# Mutating a minibinder against a nuclear transport factor 2 family protein

The target is a nuclear transport factor 2 family protein from *Kitasatospora purpeofusca*.

Target sequence: MSETGAQHYGAVALRHQYEAMTVGDMEQVVRHFAADLHYEEPSLGVVAHSPGEIAKGYQPWLTCARFTFPVLDAFGAGTRAALRWEMHGTILREMPGLVTPDHIGRTFIIHGATTAQFNDEQLIDRCGCYWDLGSFSAQFR

Starting binder: MLSKEEKRKGYIKVFRLFYQIFQKYDDYDDDEIKDILEEIVDILKEINDKSFVERIKNYFKWMKDEFDNNDLFDEFLDKLDELLS

Co-folded model of the target and the binder:
């Protein structure tokens, strides 16, 4: 068992989670979350408290874009882990307020990081997903 | 009269409010949902962009099929139709 670094259980869990998002397997994504947690994603104005709420938050992306999540770096220590990721995608459908029909077919890259706190069952009970909305929107100007 | 940047911020805020309803519908009571829908209508009035209102209406109809029938959503659609008329 690795106590720190990329092979730490938390780093492995976050990497698995983002690999599951790439293939659209939400059951595998949400299995890493505690039943009651604090999740935030400020770019979307999201504060969520259950795996179900988080999975619902991915539905617009799964419907309106095709994407992958390259993981650039992952590490953990103690009961905490972090992941540096990119989202490489193509717009398939408008998301009113965020992308318009003129953007269909356009590609994008989001740069982001996710932090997680794990409970005694090694499930995430506090999570933040951080990326810049302005940088995303600027790609479609 | 809103600037181009003020309209852009308004479009994003409408998106975030819809995202909030979609994500938390099962946990919100009717008053909470109503407050969010009214805030969306207020922002749409201020932006004054009928093309955007039409796109919001179509997106909401698609989302509505994911929820139980609710008089608040029918009322919201009526308000959008008023903005389009």
């Amino acid at each position: 068992m690795s106590e720190t670094g990329a092979q730490h259980y938390g780093a492995v869990a976050l990497r698995h989670q983002y690999e599951a998002m790439t293939v659209g397997d939400m059951e595998q994504v949400v299995r890493h979350f505690a039943a009651d947690l604090h999740y935030e994603e400020p770019s979307l104005g999201v504060v969520a408290h259950s795996p179900g709420e988080i999975a619902k938050g991915y539905q617009p992306w799964l419907t309106c874009a095709r994407f992958t999540f390259p993981v650039l770096d992952a590490f953990g220590a103690g009961t905490r882990a972090a992941l540096r990721w990119e989202m490489h995608g193509t717009i398939l459908r408008e998301m009113p307020g965020l992308v318009t029909p003129d953007h269909i077919g356009r590609t994008f890259i989001i740069h982001g990081a996710t932090t997680a706190q794990f409970n005694d069952e090694q499930l995430i009970d506090r999570c933040g997903c951080y990326w810049d909305l302005g940088s995303f929107s600027a790609q479609f100007r | 009269m809103l600037s181009k940047e003020e309209k852009r911020k308004g479009y994003i805020k409408v998106f975030r409010l819809f995202y909030q309803i979609f994500q938390k519908y099962d946990d919100y009571d009717d008053d909470e949902i109503k407050d969010i829908l009214e805030e969306i209508v207020d922002i749409l009035k201020e932006i004054n962009d009928k093309s955007f209102v039409e796109r919001i209406k179509n997106y909401f109809k698609w989302m509505k099929d994911e929820f139980d029938n609710n008089d608040l959503f029918d009322e919201f659609l009526d308000k959008l139709d008023e903005l389009l008329s």

However plausible they look, the structures and binding effects here are computed predictions, not measurements.

## G10L

Binder residue G10, in helix 1, has no steady contact with the target. For predicted binding, G10L is beneficial, so this candidate becomes the template, the best design so far and the base for further mutations. L10 makes no steady contact either. Leucine favors helices more than glycine does, so it may stabilize the binder.

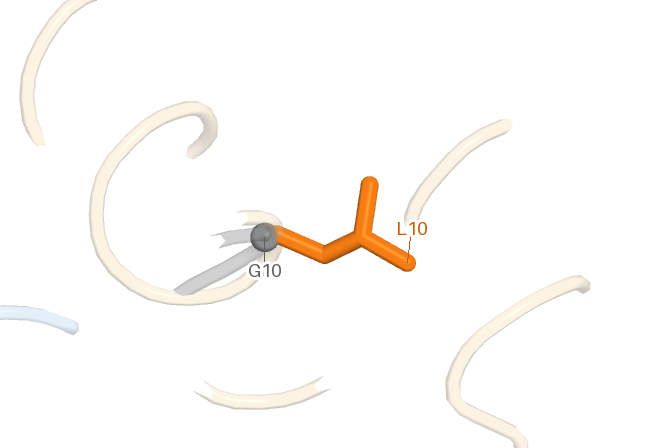
G10L, with the old side chain gray and the new one orange; target residues, blue in other close-ups, are too distant to draw. These views use one predicted model apiece and draw its polar contacts as dashes; the description keeps to bonds found in a majority of the models.

## K24E and R55L

The binder's K24 (helix 1) forms a salt bridge with target E53 and hydrogen-bonds to the target's V47 backbone. Its R55 (helix 3) pairs with target E94 and rests against target P101. Against the template, this candidate's predicted binding is judged far worse. No reliable bound arrangement emerges. Losing both positive partners of the target's glutamates is a likely cause.

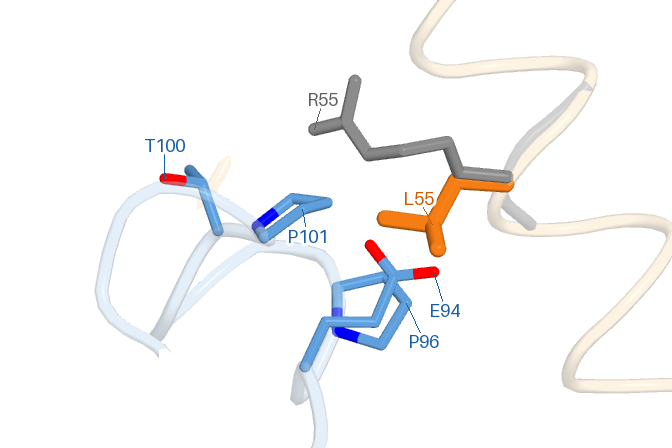
R55L, overlaid on the template's pose, near target E94, P96, T100 and P101.

## R55M

Here only R55, the partner of target E94, changes. The model suggests that R55M leaves affinity far lower than before. The binder can no longer be placed with confidence. Methionine is long but uncharged, which suggests that arginine's charged tip matters.

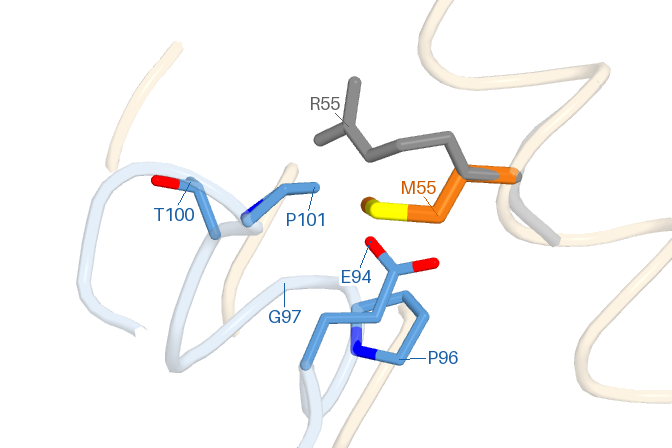
R55M, overlaid on the template's pose, near target E94, P96 and P101.

## F15V

F15, in the binder's helix 1, nestles against target L44, P96, G97 and L98. For the F15V candidate, we'd expect much weaker binding than the template's. Its docking is uncertain, probably because valine is too short to cover this hydrophobic patch.

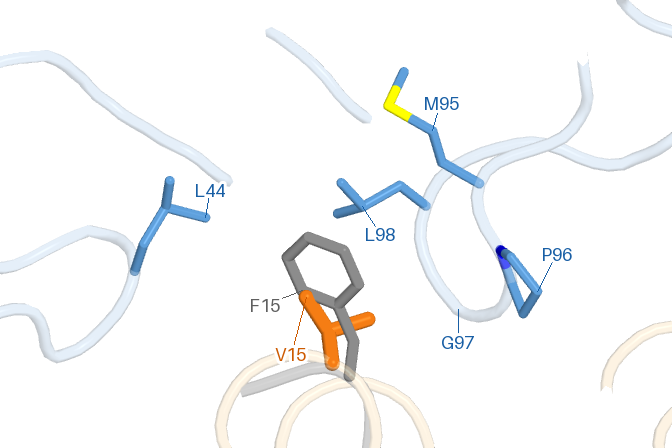
F15V among target L44, M95, P96, G97 and L98.

## R16Y and Y59W

Binder R16 (helix 1) touches target L44 and hydrogen-bonds to the target's S43 backbone, while binder Y59 (helix 3) lies against target P96. With R16Y and Y59W, predicted binding deteriorates sharply. The model finds no convincing complex. A lost hydrogen bond or an oversized ring could be responsible.

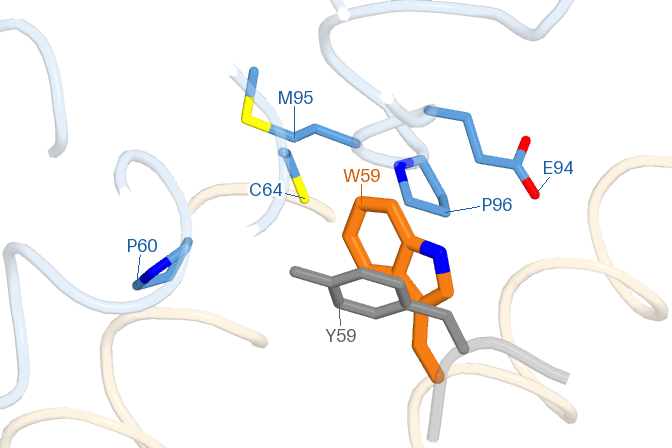
Y59W, overlaid on the template's pose, near target P60, M95 and P96.

## F22M and F52N

Binder F22 (helix 1) contacts target K56, Q59 and P60, and binder F52 (helix 3) covers target P96 and G97. For modelled binding, F22M with F52N is highly detrimental. The binder's position becomes uncertain, plausibly because two separate patches lose their aromatic cover at once.

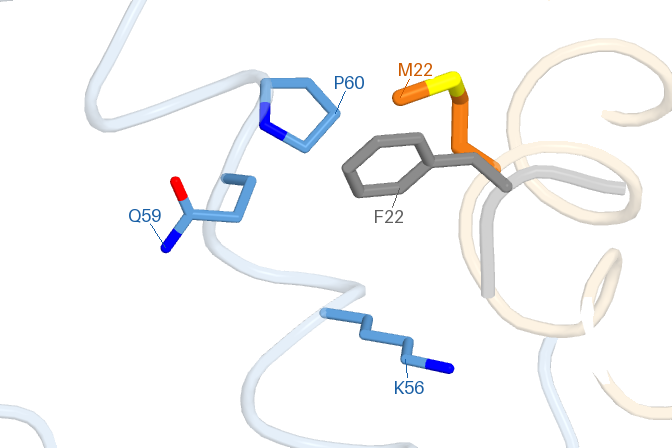
F22M beside target K56, Q59 and P60.

## F15Y and R16N

These binder neighbors both touch target L44, with F15 also reaching the target's P96–L98 loop and R16 its S43 backbone. Compared with the template, the F15Y and R16N candidate is predicted to bind far worse. No dependable pose results. Tyrosine may bury a hydroxyl unfavorably, or asparagine may fall short of the backbone.

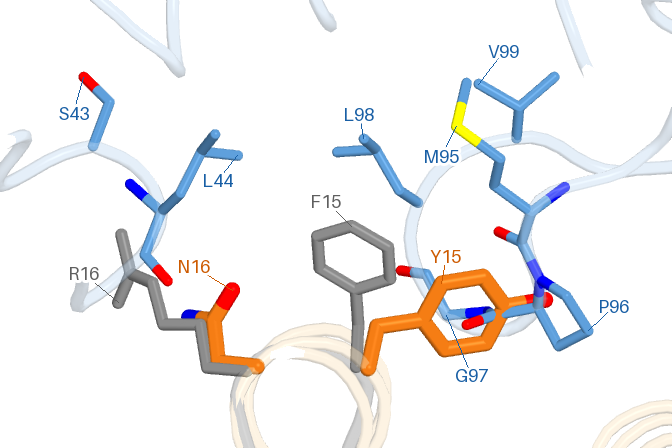
F15Y and R16N, overlaid on the template's pose, near target S43, L44, P96 and L98.

## R55E and Y59E

Binder R55 pairs with target E94, and binder Y59 sits on target P96. The model suggests that two glutamates here leave affinity much lower. It cannot settle on a bound structure. Repulsion from target E94 and lost packing against the proline are both plausible reasons.

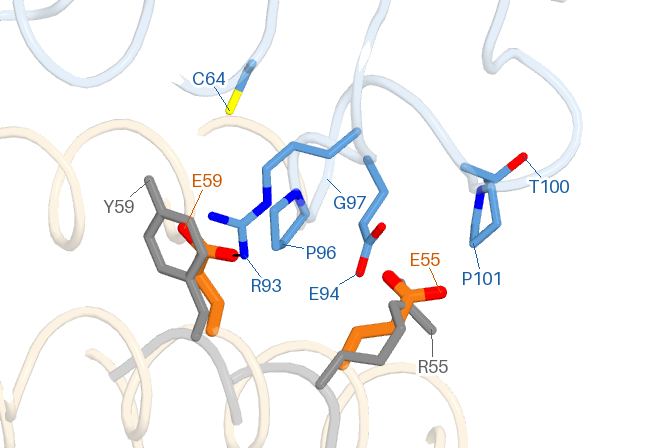
R55E and Y59E near target R93, E94, P96 and P101.

## Y19V and W62E

Binder Y19 (helix 1) contacts target L44, V46, G57 and P60, hydrogen-bonding to the G57 backbone. Binder W62 (helix 3) leans on target T63 and R93. With Y19V and W62E, we'd expect stronger binding, and both enter the template.

V19 only grazes the target, while E62 forms a salt bridge with target R93. Binder F15 gains target P60, and binder F22 loses target K56. The new charge pair or reduced crowding may help, but neither mutation is tested alone.

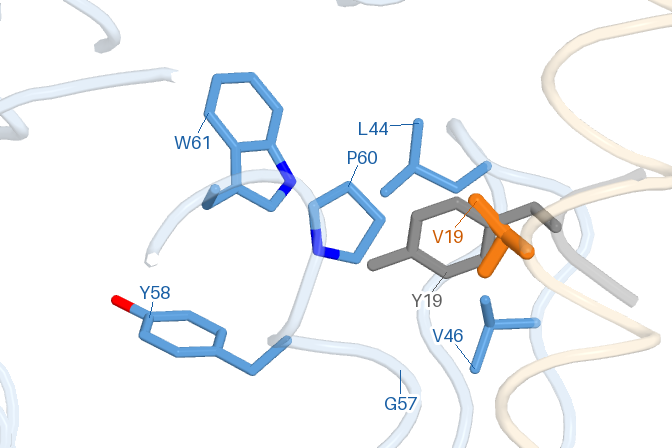
Y19V near target L44, V46, G57 and P60.

## F18I

F18, in the binder's helix 1, makes no lasting target contact. With F18I, predicted binding improves, and the mutation is kept. I18 brushes target P96, and binder V19 settles against target G57. The smaller side chain may let the helix sit more snugly.

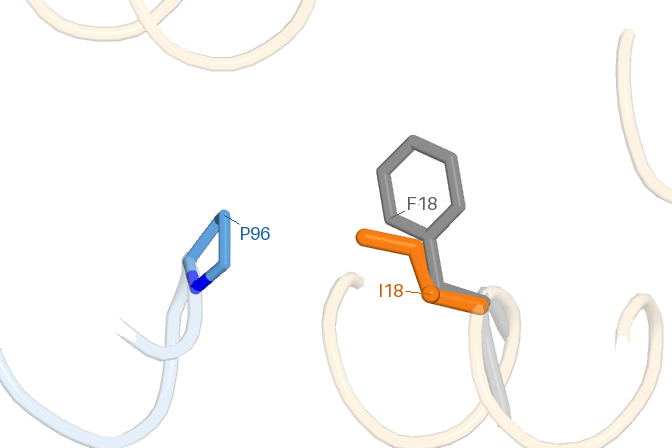
F18I beside target P96.

## Y59Q

The ring of binder Y59 rests on target P96. For predicted binding, Y59Q is detrimental. Glutamine still meets that proline, but binder F15 and F22 lose target P60, and binder V19 loses target G57. The tyrosine may help position helix 1 as well.

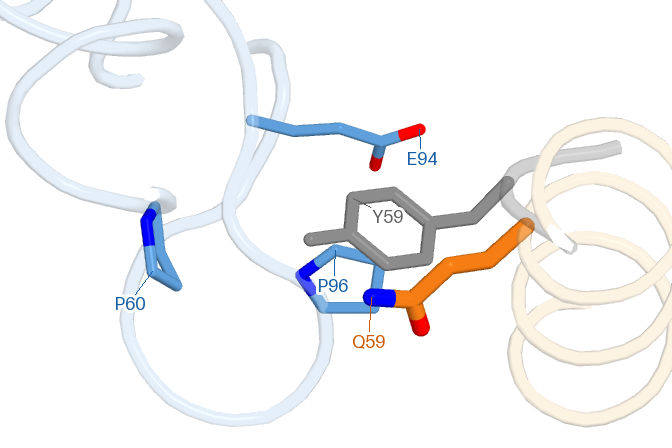
Y59Q near target P60, E94 and P96.

## Y59K

Lysine now replaces the same tyrosine over target P96. Set against the template, this candidate's modelled binding is worse. K59 hardly reaches the proline, and binder V19 and F22 again lose target G57 and P60, respectively, though binder Q23 gains target K56. A flexible chain seems a poor substitute for the ring.

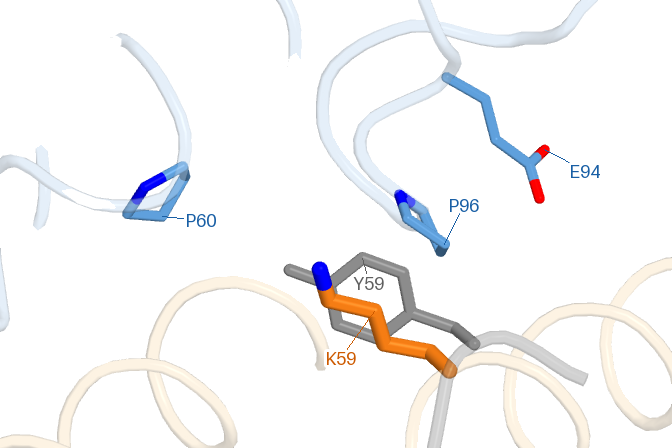
Y59K near target P60, E94 and P96.

## D26E

Binder D26, in helix 1, forms a salt bridge with target K56. The model suggests that D26E leaves affinity about where it was, so the template keeps aspartate. Glutamate makes the same bridge, which apparently tolerates either length.

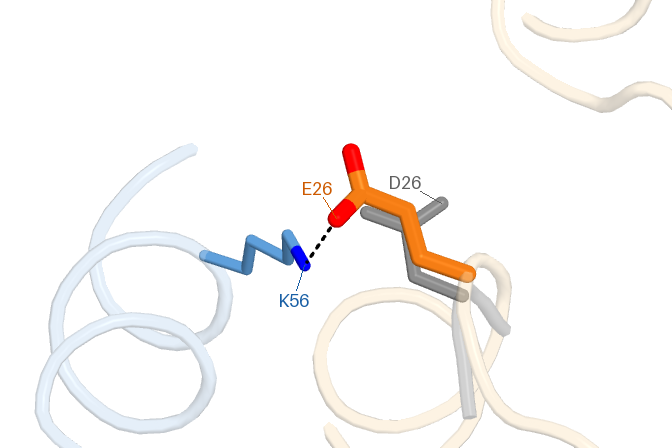
D26E beside target K56.

## I56V and N70F

Binder I56 (helix 3) touches target P96, while binder N70 (helix 4) has no stable target contact. For I56V with N70F, we'd expect stronger binding, and both are carried forward. V56 only skims the proline, F70 stays uninvolved, and binder Y28 gains a hydrogen bond to target E53. The benefit may be indirect, and the contacts don't reveal which mutation supplies it.

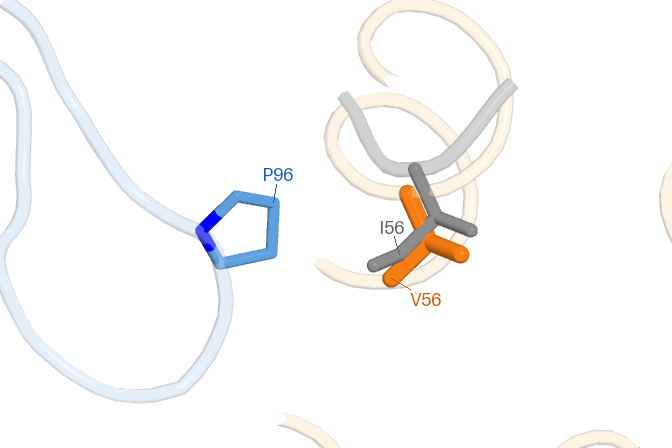
I56V beside target P96.

## V19F and E66L

Binder V19 sits against target G57 and P60, and binder E66 (helix 3) hydrogen-bonds to target Q59. With V19F and E66L, predicted binding falls steeply.

F19 additionally reaches target L44, V46 and W61, but L66 loses the hydrogen bond. Binder I12, F22 and D26 also lose their packing against target L133, Q59 and K56, respectively. The ring may wedge the surfaces apart, though the missing bond could matter too.

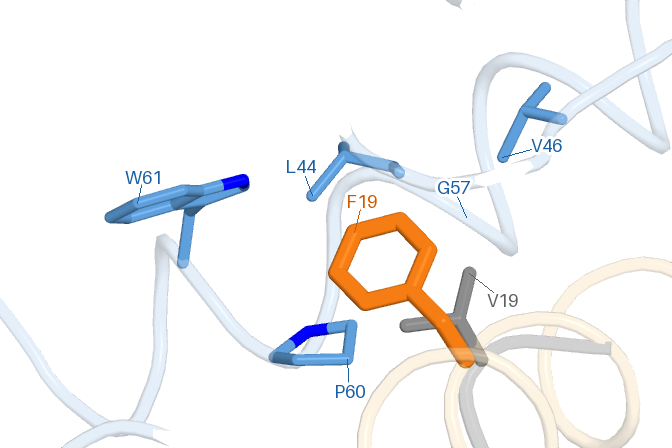
V19F among target L44, V46, G57, P60 and W61.

## Q23R

Binder Q23, in helix 1, lies against target V46, E53 and G57. For computed binding, Q23R is strongly detrimental. Arginine keeps those contacts and hydrogen-bonds to the target backbone at E53 and I54, while binder K24 regains its salt bridge to target E53. However, binder D26 stops packing against target K56, and binder Y28 loses its hydrogen bond. These contacts don't explain so large a drop.

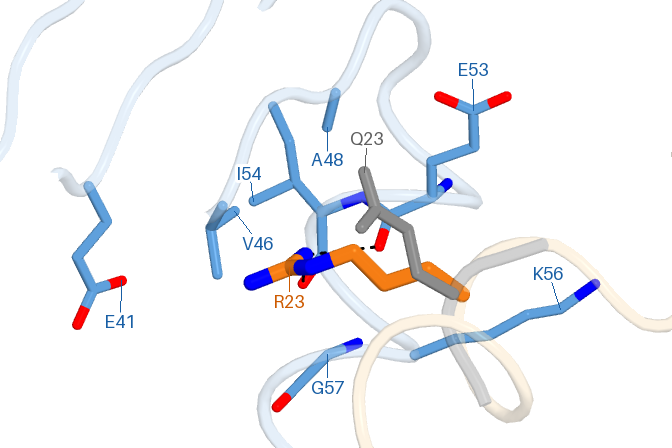
Q23R near target V46, E53, I54 and G57.

## Q23A

Alanine now replaces the same glutamine beside target V46, E53 and G57. Against the template, this candidate's predicted binding is judged better, and it takes over.

A23 makes only glancing contact, and binder D26 and Y28 lose the same interactions as with arginine. Binder K24, though, recovers both its bridge to target E53 and its hydrogen bond to the target's V47 backbone. A small neighbor may give the lysine room to engage fully.

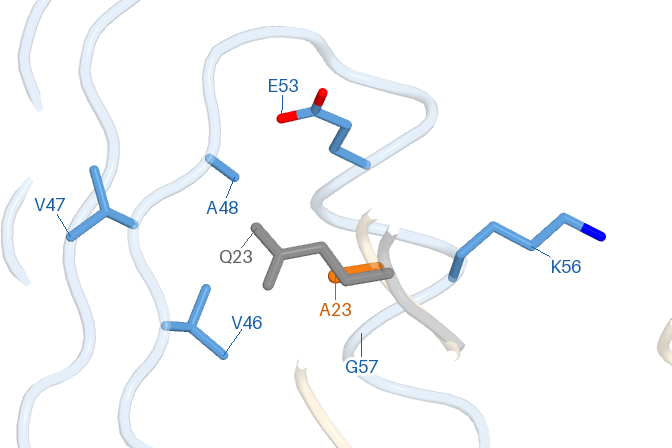
Q23A near target V46, V47, E53, K56 and G57.

## A23Y and R55L

Binder A23 lightly touches target E53, K56 and G57. Binder R55 now meets the target through the E94 salt bridge, packing against T100 and a hydrogen bond to the V99 backbone. The model suggests that A23Y with R55L leaves affinity lower.

Y23 spreads over target V46, A48, E53, I54 and G57, while binder K24 loses its backbone bond. L55 touches target E94 and P96 without arginine's polar interactions. Despite some gains elsewhere, either loss could explain the decline.

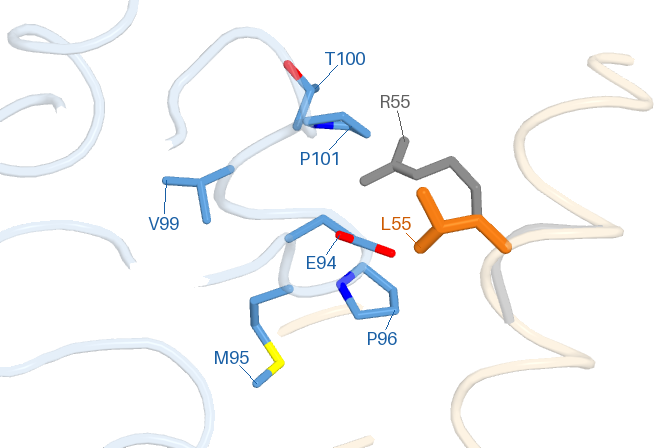
R55L near target E94, P96, V99 and T100.

## F22Q

Binder F22 presses against target Q59 and P60. For the F22Q candidate, we'd expect far weaker binding than the template's. Glutamine retains only the proline contact. Among other shifts, binder V19 loses target P60 and binder R55 loses its backbone bond, suggesting that the ring helps seat the wider interface.

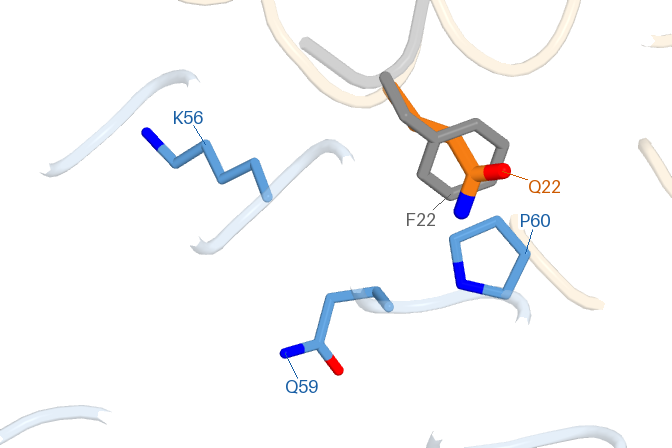
F22Q beside target K56, Q59 and P60.

## What this target wants from a binder

The best design carries G10L, F18I, Y19V, Q23A, I56V, W62E and N70F, and is predicted to bind far better than the starting one.

Final binder: MLSKEEKRKLYIKVFRLIVQIFAKYDDYDDDEIKDILEEIVDILKEINDKSFVERVKNYFKEMKDEFDNFDLFDEFLDKLDELLS

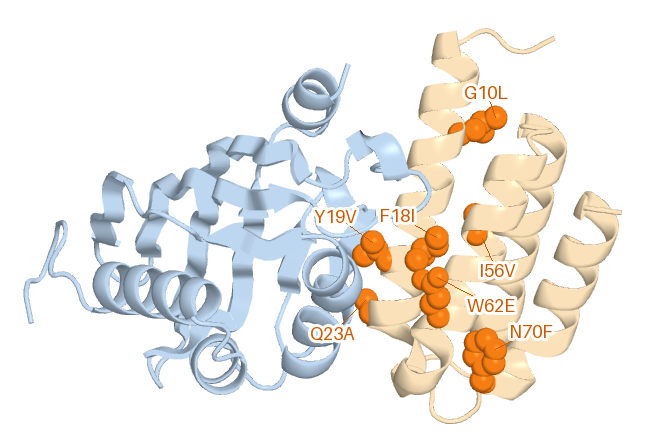
The final complex, with the target pale blue, the binder pale orange and mutated side chains as orange spheres.

The predictions favor aromatic cover for the target's exposed nonpolar surfaces: binder F15 on target L44 and the M95–L98 loop, binder F22 on target Q59 and P60, and binder Y59 on target M95 and P96. Binder F52 also covers that loop, though it is never mutated alone.

Around this core, they favor complementary polar groups, most clearly binder R55 opposite target E94. Paired mutations give weaker support for binder K24 at target E53 and V47, binder R16 at target S43, and binder E66 at target Q59.

Elsewhere on the binder, they favor alanine at 23, isoleucine at 18, helix-friendly leucine at 10 and, less certainly, valine at 19. They argue against neutralizing R55, trading the core rings for small or polar side chains, and adding bulk at 19 or 23 merely to gain contacts.